The site on this FeoA-like domain protein from Aeropyrum sp. posed a mixed chemical problem: greasy side chains from a helix and neighbouring strands lay among serines, charged residues and exposed backbone. A nanobody had to cover the nonpolar surface while replacing the hydrogen bonds those polar groups would otherwise make with water. All structures here were model-generated, and the binding effects were predicted by scoring them, not measured.

Target: MGRYGLTIMPLSVARAGSVNVTIREVKVDDELKFRLYYMGLFPGASIRIIRNDGFSPVIVEVQESLIAISRDTADSILVEVEEMW

Starting nanobody: QVQLQESGGGLVMTGGSLRLSCAVSGRIRSTLRVAWFRQAPGKEREFVSGMKWSGDSTYSADSVKDRFTISRDKTKNTVYLQMNSLKPEDTAVYYCAATNVVDGTKIDDADYYIYWGQGTQVTVSS

Structure prediction before any mutation:
Amino acid sequence: MGRYGLTIMPLSVARAGSVNVTIREVKVDDELKFRLYYMGLFPGASIRIIRNDGFSPVIVEVQESLIAISRDTADSILVEVEEMW
Amino acid sequence: QVQLQESGGGLVMTGGSLRLSCAVSGRIRSTLRVAWFRQAPGKEREFVSGMKWSGDSTYSADSVKDRFTISRDKTKNTVYLQMNSLKPEDTAVYYCAATNVVDGTKIDDADYYIYWGQGTQVTVSS
């Protein structure tokens, strides 16, 4: 069984339990961007998606902290996820 | 991670006062927000009062804002809910909840709260 590669998508649609999730782009105003970066949510960072039900805030784990992210903000963060078999 | 433990619940007469405590342990960050929610039997969980860990701003539901006060003691890592002029309608299980939020959204939305205590019962009798 082979691997199928990497897919880029908004954080708002990335499923909980996705493998090897990496932030690729943070497309928000500078003030919010630097707050996200302070929490470890910057391009190249690895994260885990703990909860994403499609309606509630997305909960992610980064640097051993859990962070709640609004749907609107999650729409503006691009992540790369690995599809594996 | 963050752990929360409530205490201070009990039986109290209408018009009485009670102080709830929420011991906060684990990794406490400046972005931490702590709130009290309550749930009466057969009703949905509702926001009571909340505050940022690193600040003096507090917010309370309209139904309790003149009677309940949230506060925090950083040296004891404890959040308090002072409840005065209690009414039978305040009878509920009270939960301490916490979250880390960076985009400044709704403090009263339970869906933003990641960490939850086990709850403490408050019963107000006439």

Numbering is sequential along each chain, not by an antibody scheme. The binder's CDR3 initially lay along target L66 to S70, with CDR1 near target M39 and S65. Each step mutated the incumbent, the best design so far.

## Step 1: Y112W

Y112W in CDR3 was predicted to boost binding and was kept. Tyrosine had packed on target P57 and S70, and tryptophan extended that contact to A68 and I69. The broader indole probably covered this shallow patch more completely.

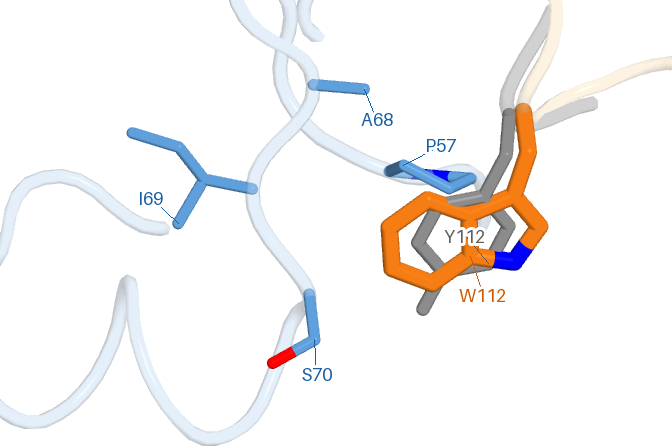
Y112W beside target P57, A68, I69 and S70, with the old side chain gray, the new one orange and target residues blue. The close-ups each come from a single predicted structure, whose polar contacts are dashed; some don't hold up in repeat predictions, and the text doesn't count them.

## Step 2: N100T

N100T in CDR3 scored below the incumbent. Threonine preserved the backbone pairing with target A68 but lost asparagine's hydrogen bond to the L66 backbone and its contact with I67. The shorter, branched side chain apparently could not reach the strand edge as the amide had.

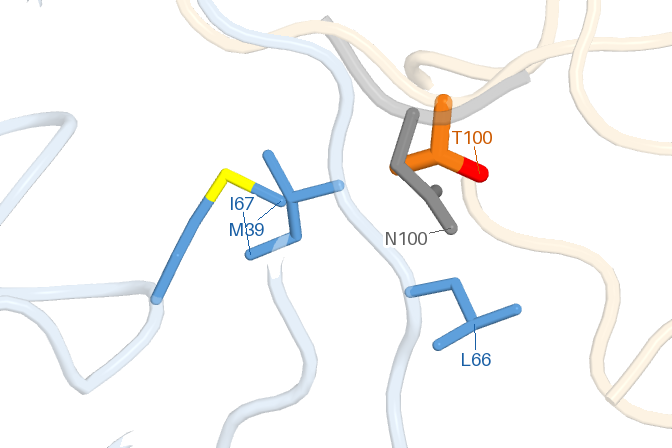
N100T with target M39, L66 and I67.

## Step 3: V101F

With V101F in CDR3, predicted affinity was far lower. Valine had only grazed target A68, and phenylalanine found no stable partner. Binder D103 also lost its packing on target L32 and S70, suggesting that the bulky ring disturbed the loop.

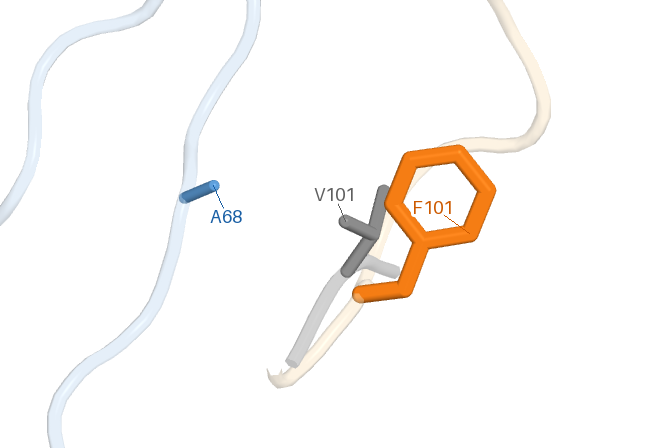
V101F near target A68.

## Step 4: I114L

I114L in CDR3 was much inferior by the score. Leucine retained isoleucine's contacts with target I59, L66 and I67 and added A68, while new hydrogen bonds appeared elsewhere. These contacts did not explain the drop.

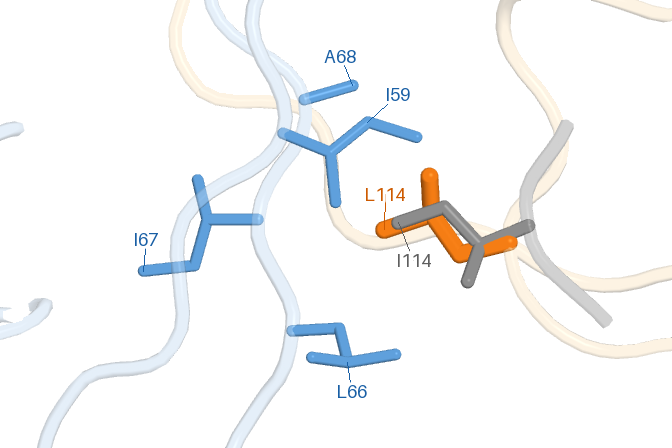
I114L against target I59, L66, I67 and A68.

## Step 5: T31D/D103S/D111G

T31D/D103S/D111G, spanning CDR1 and CDR3, was predicted to diminish binding sharply. Binder D31 still touched target M39, but S103 lost the aspartate's hydrogen bonds to target S70 and T73. G111 kept the backbone bond to target R51 and lost S56. Removing the carboxylate from those hydroxyls at 103 was a plausible cause, though not isolated.

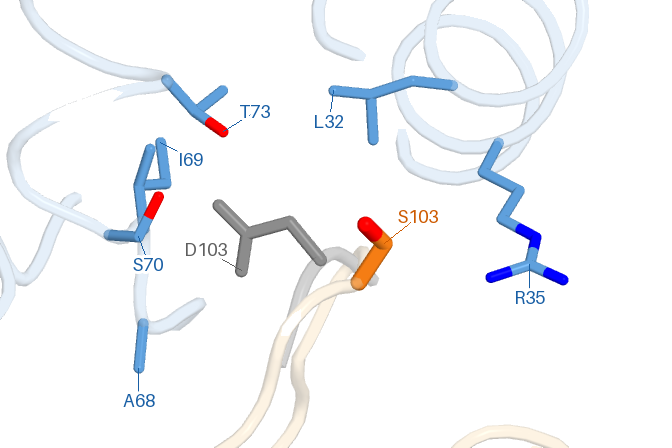
D103S with target L32, R35, S70 and T73 among the surrounding residues.

## Step 6: I114P

I114P scored above the incumbent and replaced it. Proline stayed on target I59 and L66 but let go of I67, while binder N100 gained contact with target M39. Since leucine had touched more and fared much worse, compact shape or a restrained backbone probably mattered more here than reach.

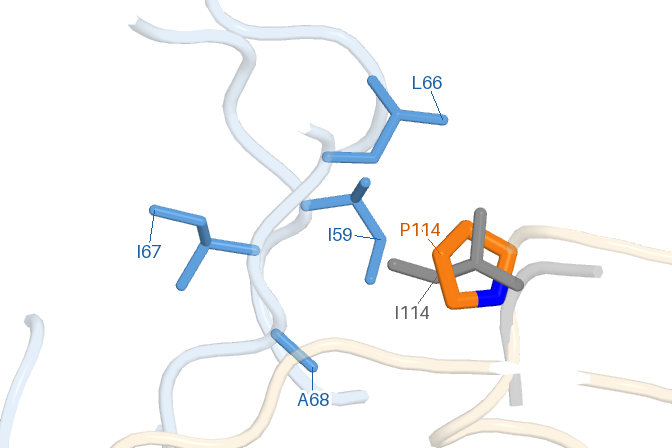
I114P against target I59, L66, I67 and A68.

## Step 7: D111N

D111N in CDR3 left predicted affinity about level and was not adopted. Asparagine lost a hydrogen bond to target S56 but still packed there and kept the backbone bond to target R51. The negative charge seemed dispensable.

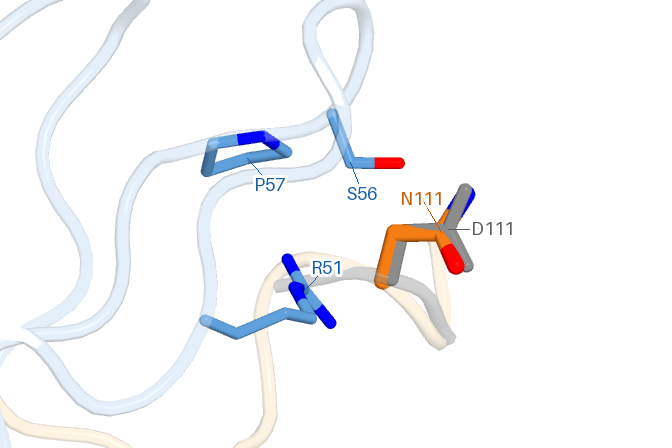
D111N near target R51, S56 and P57.

## Step 8: Y115N

Predicted affinity fell steeply with Y115N, at the end of CDR3. Tyrosine had lain against target L66 and hydrogen-bonded to its backbone, whereas asparagine scarcely reached it. Binder Q1 also lost its hydrogen bond to target E61. A small amide was probably poor cover for the leucine.

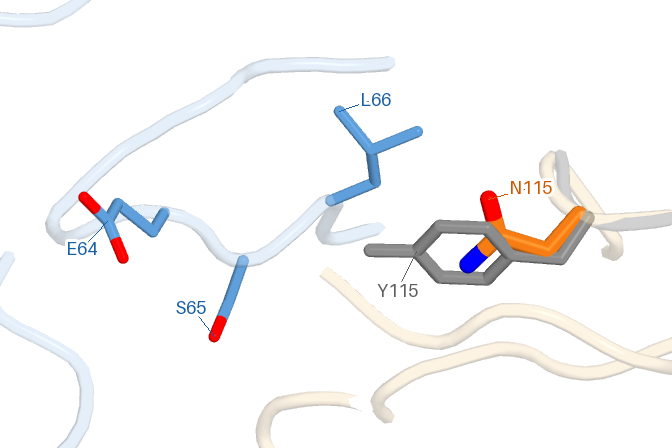
Y115N beside target E64, S65 and L66.

## Step 9: R29Q/W112H/Y115L

R29Q/W112H/Y115L scored far below the incumbent. No reliable bound arrangement emerged, so the new contacts could not be read. The mutations removed the CDR1 arginine from target M39 and S65, the indole from the P57 patch and the tyrosine from L66, leaving the blame unassignable.

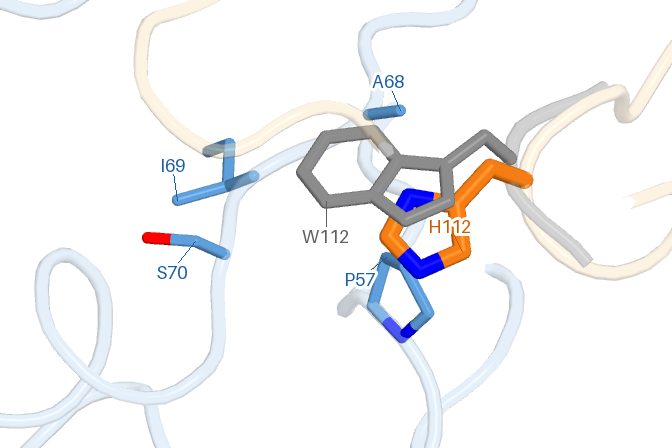
W112H laid onto the earlier design's pose, with target P57, A68, I69 and S70.

## Step 10: R29D

R29D in CDR1 was predicted to diminish binding greatly. Arginine had packed on target M39 and hydrogen-bonded to S65, but aspartate held no persistent contact. Binder N100 also lost its bonds to target L66 and A68. A short acid likely lacked both the reach and the donor groups needed here.

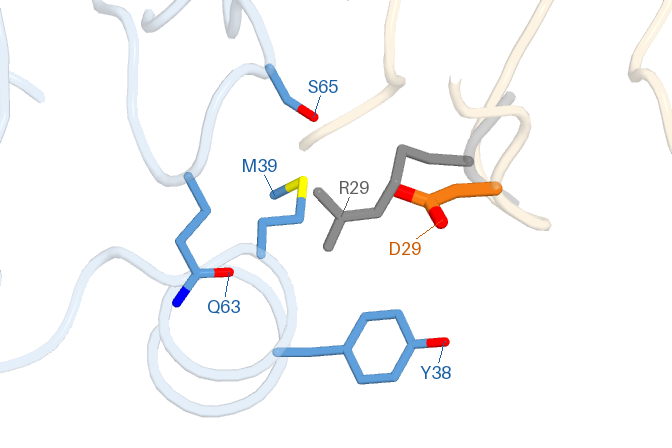
R29D near target Y38, M39, Q63 and S65.

## Step 11: R27Y/V101P/D108Y

R27Y/V101P/D108Y was superior by the score, and all three mutations were carried forward. In CDR1, Y27 traded a hydrogen bond to the target Q63 backbone for packing on E64. In CDR3, P101 brushed target M39 and A68, while position 108 had no lasting contact before or after.

Binder R29 gained hydrogen bonds to target Q63 and the backbones of M39 and V62. Better seating of that arginine, or stiffening by proline, may have helped, but no single mutation could be credited.

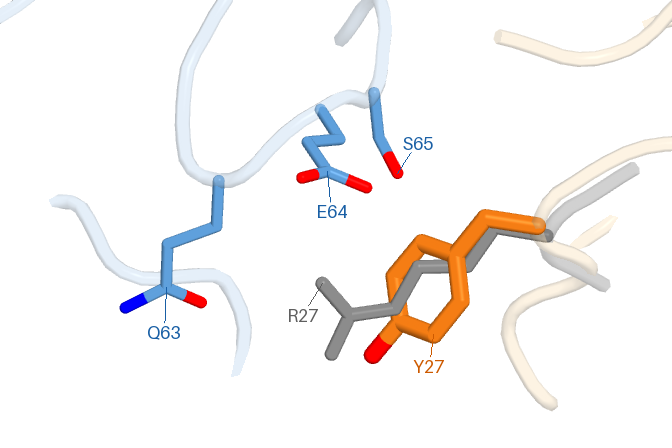
R27Y beside target Q63, E64 and S65.

## Step 12: S30T/N100F/Y115E

S30T/N100F/Y115E gave a much lower predicted affinity. In CDR1, T30 lost serine's hydrogen bond to target Y38. Binder F100 packed on target M39, S65 and I67 but gave up the bonds to L66 and A68, and binder E115 touched L66 without bonding to its backbone. Added nonpolar contact apparently could not offset these combined losses.

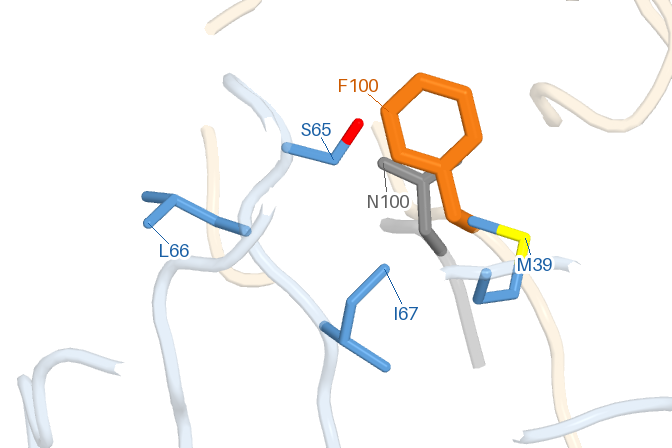
N100F with target M39, S65, L66 and I67.

## Step 13: P101L/D103H/W112N

P101L/D103H/W112N was far inferior by the score. The complex could not be modelled with confidence. The binder had lost its proline restraint, the carboxylate bonded to target S70 and T73, and the indole over target P57, any of which might have mattered.

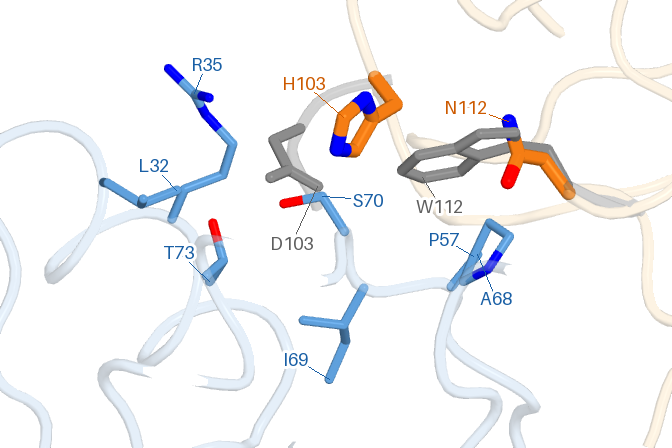
D103H and W112N laid onto the earlier design's pose, near target P57, A68, I69, S70 and T73.

## Step 14: N100K/P101V/Y115F

N100K/P101V/Y115F also scored well below the incumbent. Its placement on the target was uncertain. Valine had been workable at binder position 101 earlier, so suspicion fell more on losing the amide and the phenolic hydroxyl, from the residues that had bonded to the target L66 backbone.

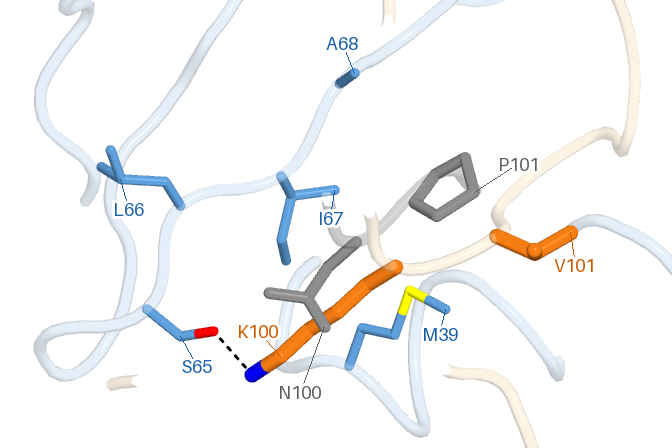
N100K and P101V with target M39, S65, L66, I67 and A68.

## Step 15: V102A

V102A in CDR3 scored about even with the incumbent, so valine stayed. Alanine gave up packing on target R35, L36 and M39, yet kept I69 and its own backbone bonds to R35 and A68. This position seemed to work mainly through its main chain.

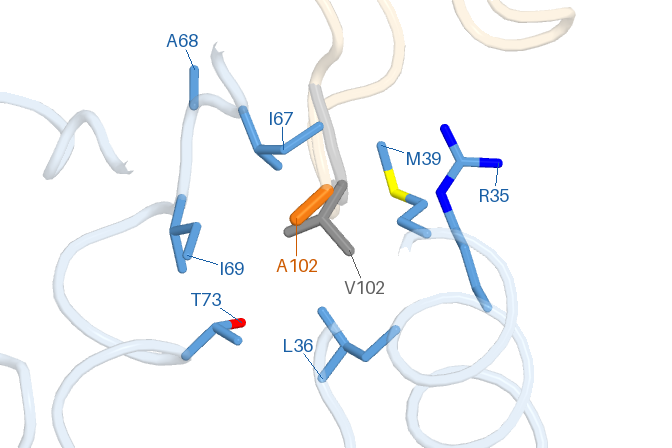
V102A near target R35, L36, M39, A68 and I69.

## Step 16: P114E

P114E was predicted to diminish binding severely. No trustworthy pose was obtained. Proline had rested on target I59 and L66, where a flexible, charged glutamate would probably shed water without finding a polar partner.

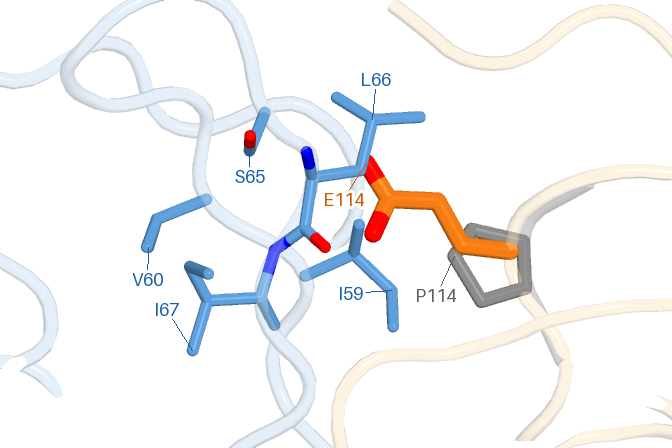
P114E laid onto the earlier design's pose, beside target I59, L66 and I67.

## Step 17: N100Y/V102W/D103E

For N100Y/V102W/D103E, predicted affinity was far lower. Binder W102 spread to target L32 and T73 but lost the backbone bond to R35. Binder Y100 merely skimmed target S65 to I67, and E103 no longer bonded to target S70 or T73. Together, the larger side chains probably pushed the loop out of its hydrogen-bonding position.

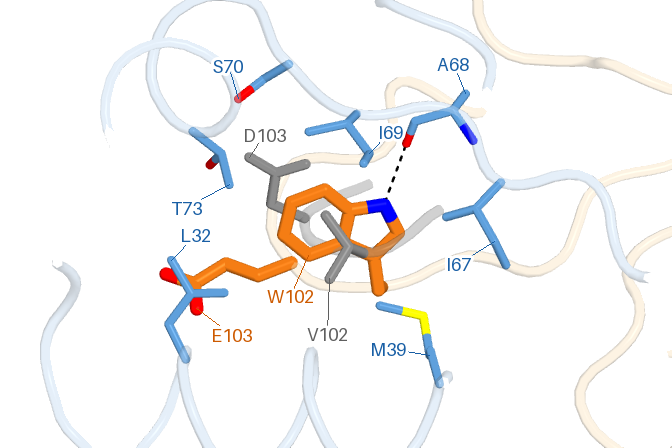
V102W and D103E among target L32, M39, A68, I69, S70 and T73.

## Step 18: W112K

W112K scored far below the incumbent. The variant had no dependable binding pose. A narrow, charged lysine presumably could not replace the flat aromatic surface over target P57 and A68 to S70.

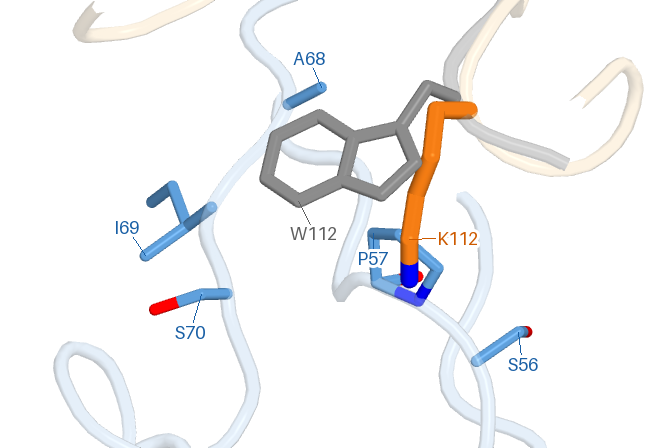
W112K laid onto the earlier design's pose, with target S56, P57, A68, I69 and S70.

## What the target wanted

The best design came from step 11 and carried R27Y/V101P/D108Y/Y112W/I114P. It scored far above the start, with a confidently predicted interface.

Final nanobody: QVQLQESGGGLVMTGGSLRLSCAVSGYIRSTLRVAWFRQAPGKEREFVSGMKWSGDSTYSADSVKDRFTISRDKTKNTVYLQMNSLKPEDTAVYYCAATNPVDGTKIYDADWYPYWGQGTQVTVSS

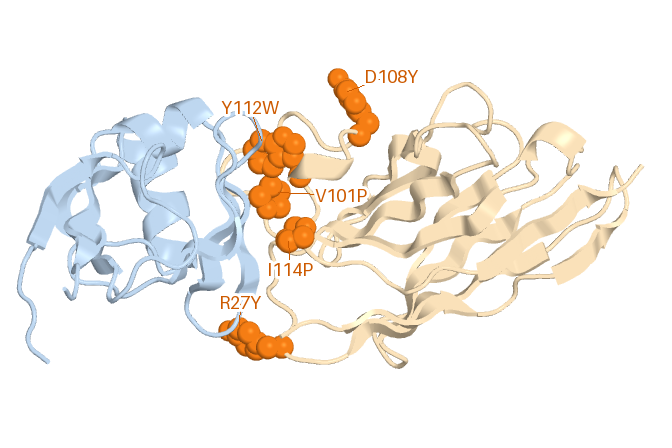
The final complex, with the target pale blue, the binder pale orange and side chains that differ from the start as orange spheres.

The predictions favored a CDR3 hydrogen-bonded along the target's strand edge, with binder N100 supplying an amide to the L66 backbone and the main chain at 100 and 102 pairing with A68. Around that, they favored a broad aromatic at binder 112 over target P57, compact proline at 114 on I59 and L66, tyrosine at 115 against L66, and arginine at 29 reaching M39 and S65. A short carboxylate at binder 103 appeared to suit target S70 and T73, although it was only ever changed alongside other mutations.

Alanine at binder 102 and asparagine at 111 were tolerated. The predictions disfavored bulk at 101, leucine at 114, threonine at 100, a small polar residue at 115, an acid at 29 and charge at 112 or 114. Extra contacts alone were a poor guide, especially when they came at the cost of hydrogen bonds to the target's backbone.